The chemical problem here was a greasy pocket with a polar rim. A binder had to offer something nonpolar and compact to a cluster of aromatic side chains, yet also satisfy the charged groups and exposed backbone around them. The target was a bacterial peptidyl-prolyl cis-trans isomerase, an enzyme that speeds the rotation of peptide bonds preceding proline.

Target: MSTISDVSSKAFTQNPYNQGIKNAAEGKKFLEENKHKSEVETTESGLQYKVIKKGSGRNPKASDEVEVHYRGTLLNGQEFDSSYQRNKSTTFKLDQVIAGWTEGLQKMSKGSKFEFYIPPELAYGKMGTMGKIGPNATLIFEVELLDIKH

The binder was a nanobody, numbered sequentially along its chain.

Starting design, the first template: QVQLVESGGGLVQAGDSLRVSCAGSGFTFSTYAMGWFRQAPGKEREFVASIDRDGSTDYADSVRGRFTISRDNAESMMYLQMNSLKPEDTAVYYCAATGTRDGTRFESPSKFYWGQGTQVTVSS

Predicted structure:
Amino acid sequence: MSTISDVSSKAFTQNPYNQGIKNAAEGKKFLEENKHKSEVETTESGLQYKVIKKGSGRNPKASDEVEVHYRGTLLNGQEFDSSYQRNKSTTFKLDQVIAGWTEGLQKMSKGSKFEFYIPPELAYGKMGTMGKIGPNATLIFEVELLDIKH
Amino acid sequence: QVQLVESGGGLVQAGDSLRVSCAGSGFTFSTYAMGWFRQAPGKEREFVASIDRDGSTDYADSVRGRFTISRDNAESMMYLQMNSLKPEDTAVYYCAATGTRDGTRFESPSKFYWGQGTQVTVSS
Repeated sequence: MSTISDVSSKAFTQNPYNQGIKNAAEGKKFLEENKHKSEVETTESGLQYKVIKKGSGRNPKASDEVEVHYRGTLLNGQEFDSSYQRNKSTTFKLDQVIAGWTEGLQKMSKGSKFEFYIPPELAYGKMGTMGKIGPNATLIFEVELLDIKH
Repeated sequence: QVQLVESGGGLVQAGDSLRVSCAGSGFTFSTYAMGWFRQAPGKEREFVASIDRDGSTDYADSVRGRFTISRDNAESMMYLQMNSLKPEDTAVYYCAATGTRDGTRFESPSKFYWGQGTQVTVSS
């Protein structure tokens, strides 16, 4: 009797529909609390960020390519992606990434490192990805801007 | 201008086969990773299958051995052959694409693109 109940409970919290509801609630709570931290800036879009290391020179424009090192985690600390694990920097066109990156990296100069707290509306939304990022996930990215290629 | 258009959905009986298709335009098809998601009434969208630029595939456990994803880069088409269909396969099936450039399938932070879906209904 209790075994069946325990299995149902775990199935409820593990299936993608219920994970989406949980993700939305946890993300909303996290972002509301995080925006009040003194080192965190919040933009008009709802993107939040913290400057870890300042850089110098020009910021990229949305039309640029950027070379980065980055690490992405879910709110529970689970890492879904890392260029550091691959031991290789990665180049992206800023107009072909999620909106939080497009906006956020334009605040960075070469050599800087930011931490971004990206609401799902600026990331993968209700759809999530085909991989590790579920529905309505708020994402944390550490991004180190290595180069800007015009 | 990335556009993905699904077709081939319909009503079938349990045990039947059905093939759904996705036509891609507005991008260089061969340079994109592609996949299928599905969403049943009242449920979140779930992964079904993916096919990378080099033809490597992956499948959700619930469909492995029954469904086959394939692509025809010359025609800018992706397909999902669905065999031994079950009522629980009833869903809207969505085509998805991403322009991942570093050889890793569906890697953040790339944008993902979605079609509008095609309905598959499997009656018991």

Structures and binding effects alike were computed with a model, not measured.

On the target, Tyr70, Phe92, Trp101 and Phe141 lined the pocket, with Phe80, Asp81 and Tyr124 nearby. Lys88, Lys93 and Arg86 added positive charge, and a loop from Met127 to Ile133 formed one wall. The binder approached mainly with its third hypervariable loop, CDR3. There Pro109 sat among the aromatics, Ser108 hydrogen-bonded to Asp81, and Lys111 ran along Asp95, Gln96 and Val97. Framework residues Phe37 and Phe47 leaned on Met130.

The first variant combined Ser108 to Met, Pro109 to Val and Lys111 to Gln, all in CDR3. Our calculations indicated that this set strongly disfavored complex formation with the target, so the template stood. Pro109 had touched Tyr70, Phe92, Val97 and Trp101, and its backbone had paired with that of Ile98. The variant's placement was too uncertain for its new contacts to be read. Valine is nonpolar too, so polarity alone cannot explain the loss.

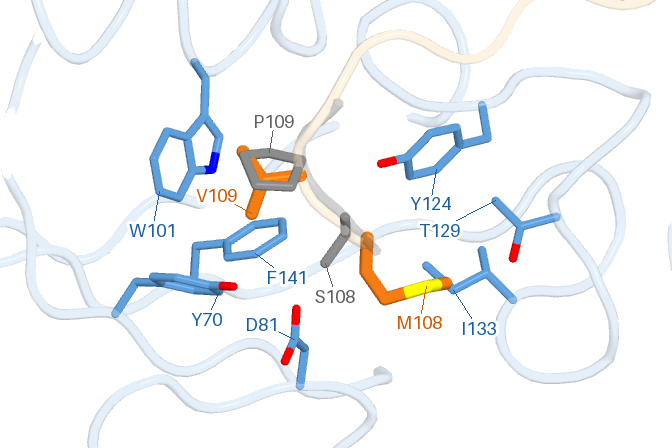
Pro109 to Val and Ser108 to Met, with the old side chains in gray, the new ones in orange and target residues including Tyr70, Asp81, Trp101 and Tyr124 in blue. Here and below, any dashes link polar atoms that lie close in one sampled model; the text goes by what most predictions agree on, which may be fewer bonds.

Consider Ser110 to Ile with Lys111 to Asp. Relative to the template, predicted affinity was lowered, and the template was kept. Ile110 retained the backbone hydrogen bond to Tyr124 and gained contact with Phe92. Asp111 kept the backbone pairing with Gln96 but lost the lysine side chain's hydrogen bond to the backbone of Asp95. The binder also shifted. Placing a negative charge near Asp95 may have hurt, though the two changes were not separated.

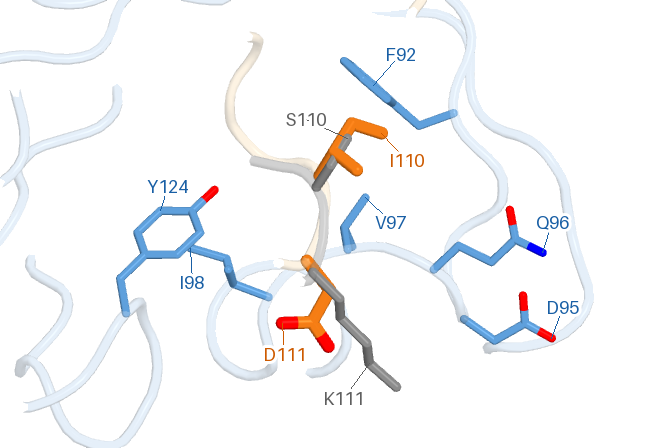
Lys111 to Asp and Ser110 to Ile, near target residues Phe92, Asp95, Gln96, Val97 and Tyr124.

Pro109 to Thr, Lys111 to Trp and Phe112 to Asn vs. the template: much weaker, by prediction. The template did not change. Phe112 had rested against Tyr124 and Thr129, while Pro109 and Lys111 held the positions already described. No trustworthy placement emerged, so the replacement contacts are unknown. Asparagine's lack of an aromatic ring may have cost contact with Tyr124, but the three changes cannot be untangled.

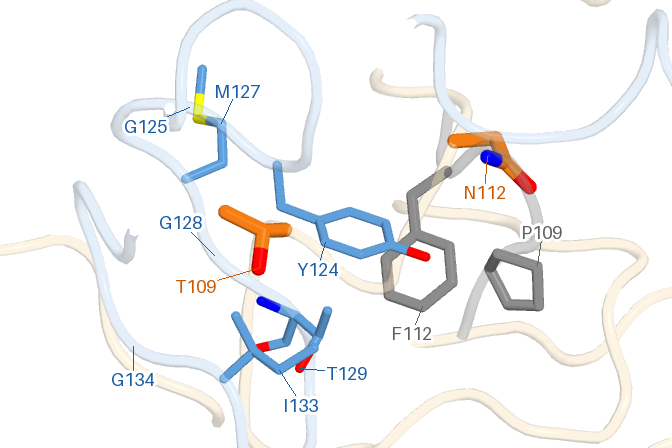
Pro109 to Thr and Phe112 to Asn, with the variant laid onto the earlier design's pose, near target residues Tyr124, Met127, Thr129 and Ile133.

Next came a single change, Thr100 to Asn, early in CDR3. Basically, it pushed predicted binding upward, and this variant became the template. Thr100 had made no lasting contact with the target. Asn100 lay against Phe92 and Gln96, and its side chain hydrogen-bonded to the backbone of Gln96. Asparagine's longer, more polar side chain probably suited this exposed strip of backbone.

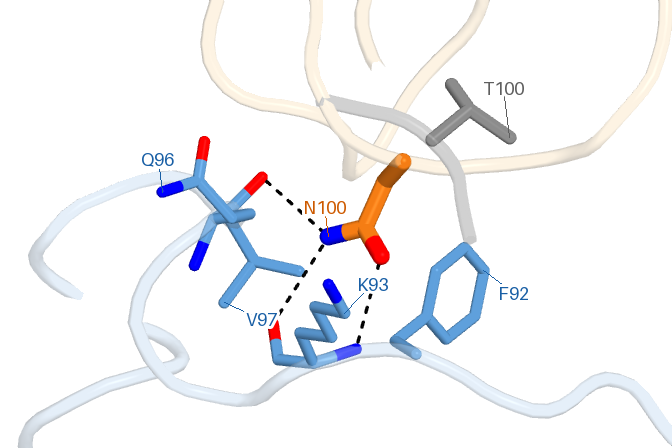
Thr100 to Asn, with the old binder laid onto the new pose, near target residues Phe92, Lys93, Gln96 and Val97.

Arg101 to Lys, Pro109 to Asp and Ser110 to Thr were then combined. The set appeared strongly detrimental to predicted binding, and the template stayed. Arg101 had no steady partner to lose, whereas Pro109 occupied the aromatic pocket and Ser110 made its backbone hydrogen bond to Tyr124. The new placement could not be trusted. A likely contributor was the negative charge that Asp109 would bring to a greasy pocket.

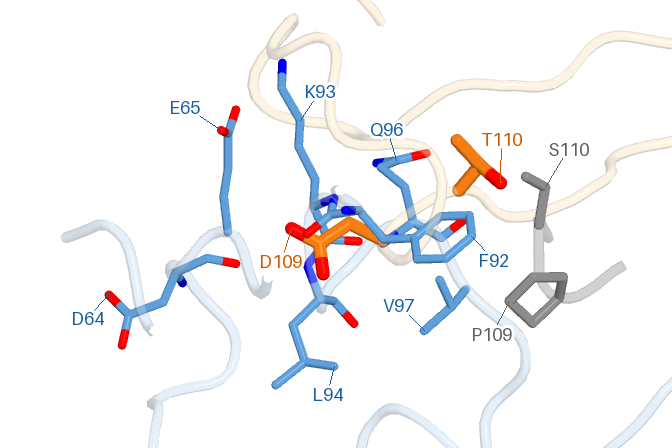
Pro109 to Asp and Ser110 to Thr, with the variant laid onto the earlier design's pose, near target residues Phe92, Leu94, Gln96 and Val97.

Another variant carried Gly99 to Ala, Arg101 to Pro and Phe112 to Leu. Our calculations indicated that these changes together favored complex formation with the target, and they were carried forward. Ala99, like Gly99, only grazed Gln96. Pro101 met Phe92, which Arg101 had not, and Leu112 kept both Tyr124 and Thr129. Unchanged Glu107 gained hydrogen bonds to Thr129 and the backbone of Gly131, while Ser108 lost Phe80 and Asp81. A nonpolar proline against Phe92 is a plausible benefit, but credit remained shared.

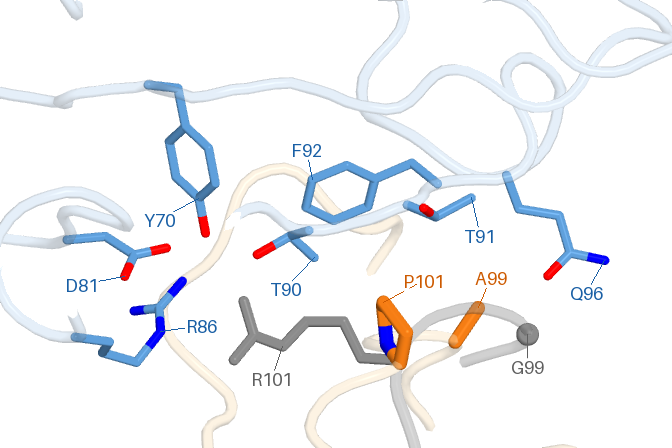
Arg101 to Pro and Gly99 to Ala, near target residues Tyr70, Asp81, Arg86, Phe92 and Gln96.

Consider Pro101 to Arg, which restored the original residue in the new setting. Relative to the template, predicted affinity was lowered, and Pro101 was retained. The arginine side chain hydrogen-bonded to the backbone of Thr91, but the contact with Phe92 disappeared. Glu107 also drew away from Thr129, and Lys111 lost its bond to the backbone of Asp95. The new hydrogen bond probably did not repay these losses.

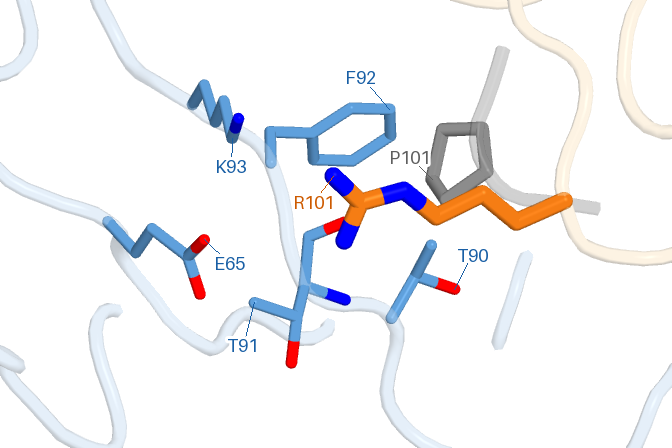
Pro101 to Arg, near target residues Glu65, Thr90, Thr91, Phe92 and Lys93.

Leu112 to Gln vs. the template: weaker, by prediction, so Leu112 stayed. Gln112 still touched Tyr124 and Thr129, but neighboring Glu107 lost its hydrogen bond and its contact with Thr129. Glutamine offers neither leucine's nonpolar surface nor an aromatic ring, which may have made it a poorer partner for Tyr124.

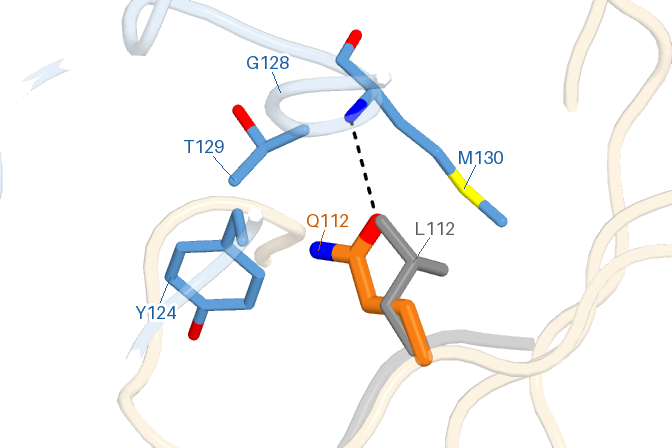
Leu112 to Gln, near target residues Tyr124, Gly128, Thr129 and Met130.

The following variant paired Pro101 to Arg with Glu107 to Leu. Basically, the pair pushed predicted binding downward, leaving the template in place. Arg101 merely skimmed Thr91, Phe92, Lys93 and Gln96. Leu107 reached Phe92 but gave up Glu107's hydrogen bonds to Thr129 and to the backbone of Gly131 and Lys132. The binder shifted, and Ser108 gained Phe80 and a backbone hydrogen bond to Asp81. Losing Pro101 probably contributed, since that change alone had already lowered the prediction; the effect of Leu107 remained unclear.

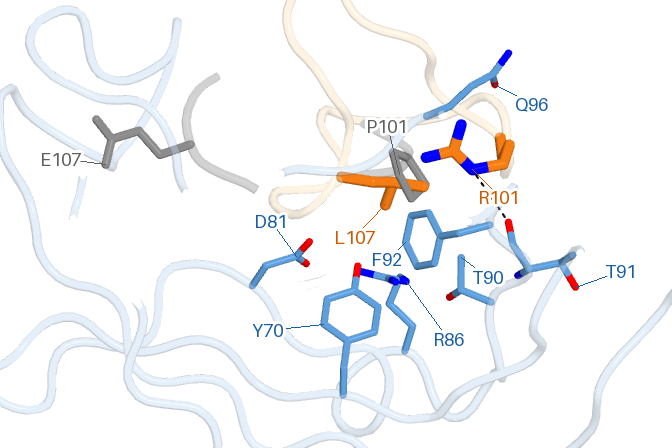
Glu107 to Leu and Pro101 to Arg, with the old binder laid onto the new pose, near target residues Tyr70, Asp81, Arg86, Thr91 and Phe92.

Ala99 to Leu, Glu107 to Tyr and Leu112 to Lys were tried together. This combination appeared detrimental to predicted binding, and the template was kept. Leu99 found no steady contact. Tyr107 reached Phe80, Met130, Lys132 and Ile133 and hydrogen-bonded to the backbone of Lys132, while Lys112 kept Tyr124 but lost Thr129. Phe37 also left Met130, and Pro109 left Phe141. A charged lysine beside Tyr124 may have been a poor exchange for leucine, though the contacts do not settle the matter.

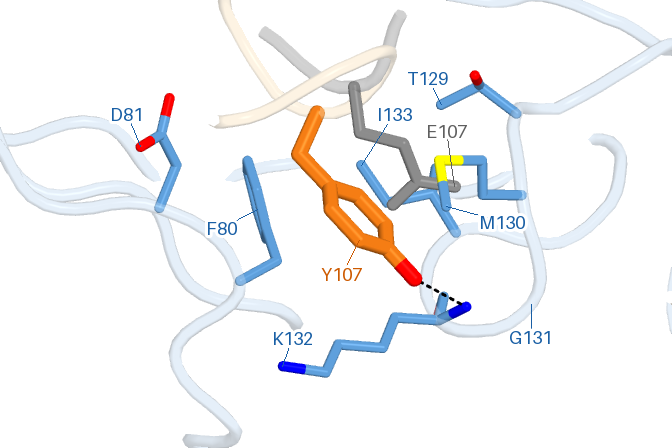
Glu107 to Tyr, near target residues Phe80, Asp81, Met130, Lys132 and Ile133.

Next were Pro101 to Leu, Ser108 to Arg and Pro109 to Arg. Our calculations indicated that this set strongly disfavored complex formation with the target, and none of it was kept. Leu101 lost Phe92. Arg108 lay against Asp81 and kept the backbone hydrogen bond to Tyr124. Arg109 still touched Tyr70 and Trp101 and hydrogen-bonded to Thr90, but lost Phe92 and Phe141. The binder shifted, and Glu107 lost its hydrogen bonds. A long, charged side chain was probably ill suited to the aromatic pocket.

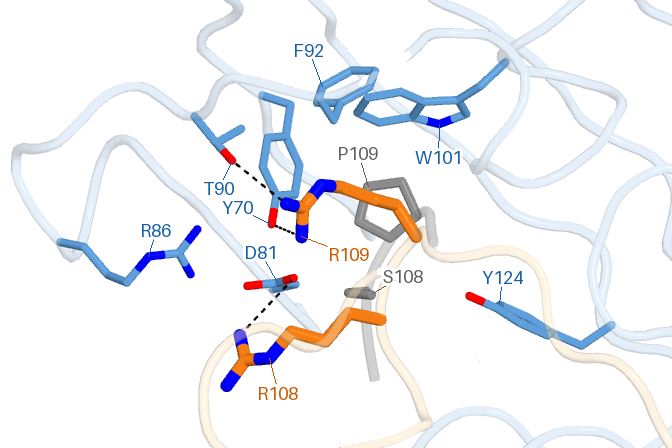
Pro109 to Arg and Ser108 to Arg, near target residues Tyr70, Asp81, Thr90, Phe92, Trp101 and Tyr124.

Consider Arg105 to Asp with Pro109 to Asn. Relative to the template, predicted affinity was greatly lowered, and the template remained. Arg105 had formed a salt bridge with Asp81, despite lying near the like-charged Arg86; Asp105 had no steady contact. Asn109 kept Phe92, Trp101, Phe141 and the backbone pairing with Ile98, but lost Tyr70. The binder shifted and Glu107's bonds to the loop vanished. Reversing the charge opposite Asp81 is one likely cost, inseparable here from the loss of proline.

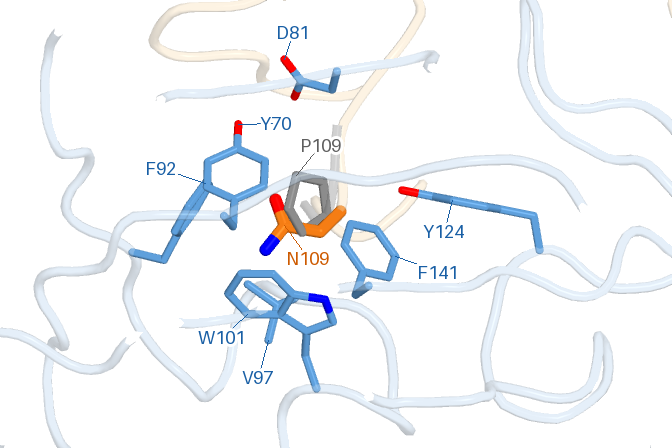
Pro109 to Asn, near target residues Tyr70, Phe92, Trp101, Tyr124 and Phe141.

Glu107 to Leu, Ser108 to Lys and Leu112 to His vs. the template: stronger, by prediction. All three changes entered the new template. Leu107 exchanged Glu107's hydrogen bonds for contact with Phe92. Lys108 reached Phe80, Asp81, Met130 and Ile133, and its backbone hydrogen-bonded to Asp81 as well as Tyr124. His112 kept Tyr124 and Thr129, adding Met130 and a side-chain hydrogen bond to Thr129. Lysine's positive charge near Asp81 may have helped, but no single change earned the credit.

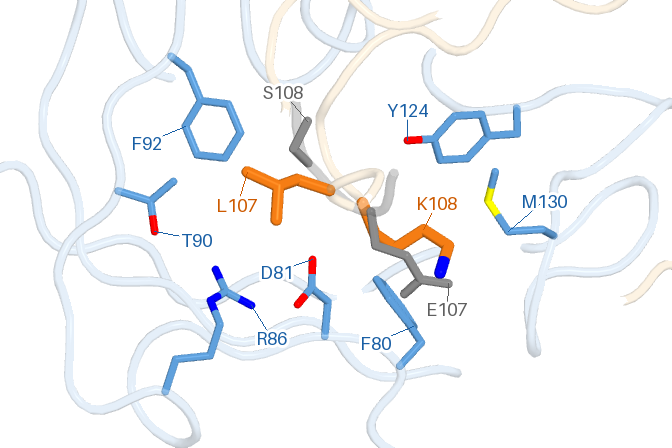
Glu107 to Leu and Ser108 to Lys, with the old binder laid onto the new pose, near target residues Phe80, Asp81, Phe92, Tyr124 and Met130.

Tyr32 to Trp, in CDR1, was joined with Ser110 to Ala in CDR3. Basically, the pair pushed predicted binding upward and became part of the template. Tyr32 had only brushed Gln96; Trp32 settled against it. Ala110 preserved the backbone hydrogen bond to Tyr124, which does not depend on the serine side chain. Tryptophan's larger surface may account for the gain, though the pair was not separated.

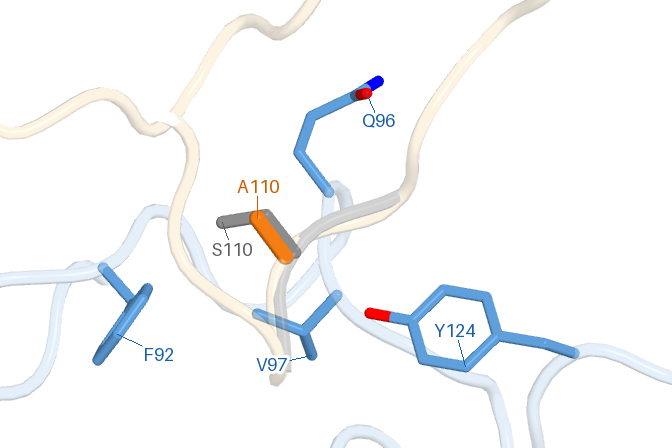
Ser110 to Ala, near target residues Phe92, Gln96, Val97 and Tyr124.

The next variant held Ala99 to His and Pro109 to Gln. It appeared strongly detrimental to predicted binding, and the template was unchanged. Ala99 had by now settled against Gln96, while Pro109 touched Tyr70, Phe92, Trp101 and Phe141. The variant's position was unreliable, so its contacts could not be compared. Glutamine's polar side chain was probably a poor match for the aromatic pocket, but His99 may have contributed.

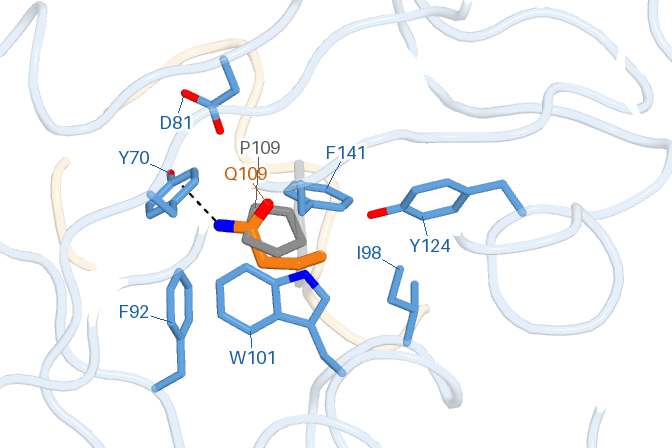
Pro109 to Gln, near target residues Tyr70, Phe92, Trp101, Tyr124 and Phe141.

Asn100 to Thr, Leu107 to Glu and Lys108 to Ser brought back three original residues. Our calculations indicated that this reversal disfavored complex formation with the target, and the template held. Thr100 lost Phe92, Lys93 and the hydrogen bonds to the backbone of Lys93 and Gln96. Glu107 regained the loop, touching Gly131 and Lys132, but Ser108 lost Asp81 and Met130. The binder shifted. Losing asparagine's hydrogen bonds probably mattered, in keeping with the earlier single change at this position.

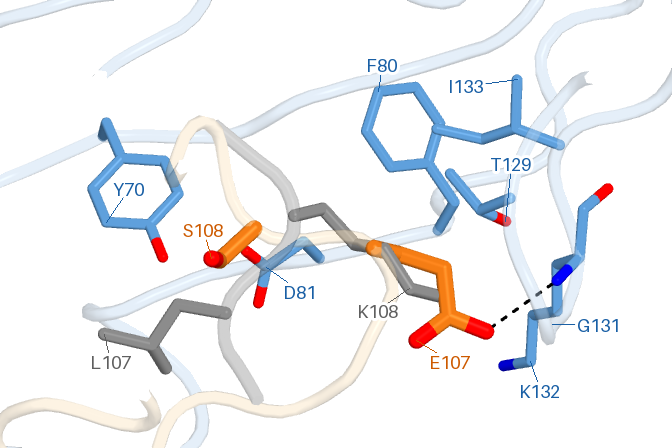
Lys108 to Ser and Leu107 to Glu, near target residues Phe80, Asp81, Thr129, Gly131 and Lys132.

The best design overall was therefore the template carrying Trp32, Ala99, Asn100, Pro101, Leu107, Lys108, Ala110 and His112. It was predicted to bind far more strongly than the starting design.

Final design: QVQLVESGGGLVQAGDSLRVSCAGSGFTFSTWAMGWFRQAPGKEREFVASIDRDGSTDYADSVRGRFTISRDNAESMMYLQMNSLKPEDTAVYYCAATANPDGTRFLKPAKHYWGQGTQVTVSS

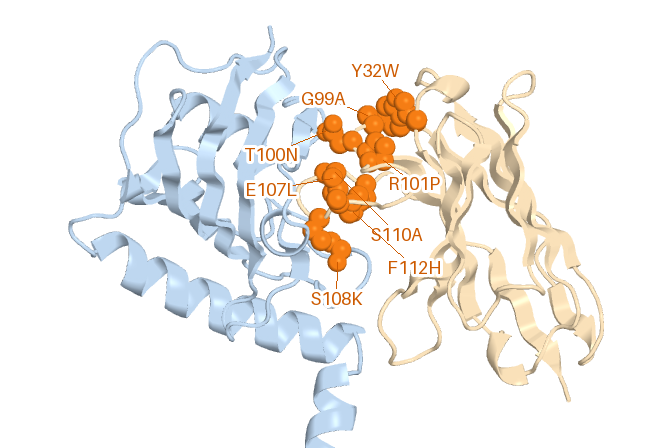
The whole final complex, with the target in pale blue, the binder in pale orange and the side chains that differ from the start as orange spheres.

What this target seemed to want, as far as the predictions go, was a CDR3 centered on Pro109. Valine, threonine, aspartate, arginine, asparagine and glutamine there all coincided with large predicted losses. Each came with other changes, but the pattern favored leaving proline among the aromatics. Asn100 had the clearest support, through hydrogen bonds to the target's backbone near Gln96. Proline was favored over arginine at 101, although its contact with Phe92 was no longer evident in the final model.

At 112, facing Tyr124 and Thr129, the predictions favored leucine over glutamine, and histidine arrived with a further gain. Lys108 near Asp81 and Leu107 against Phe92 looked useful as part of a set, not as proven individual gains. Position 110 needed mainly its backbone, so a small alanine was sufficient, and Trp32 offered a broad surface to Gln96. Lys111 was best left alone, since every variant that replaced it fell, always with other changes present. The predictions also advised against an acid at 105, near Asp81, and against polar or charged side chains in the aromatic pocket.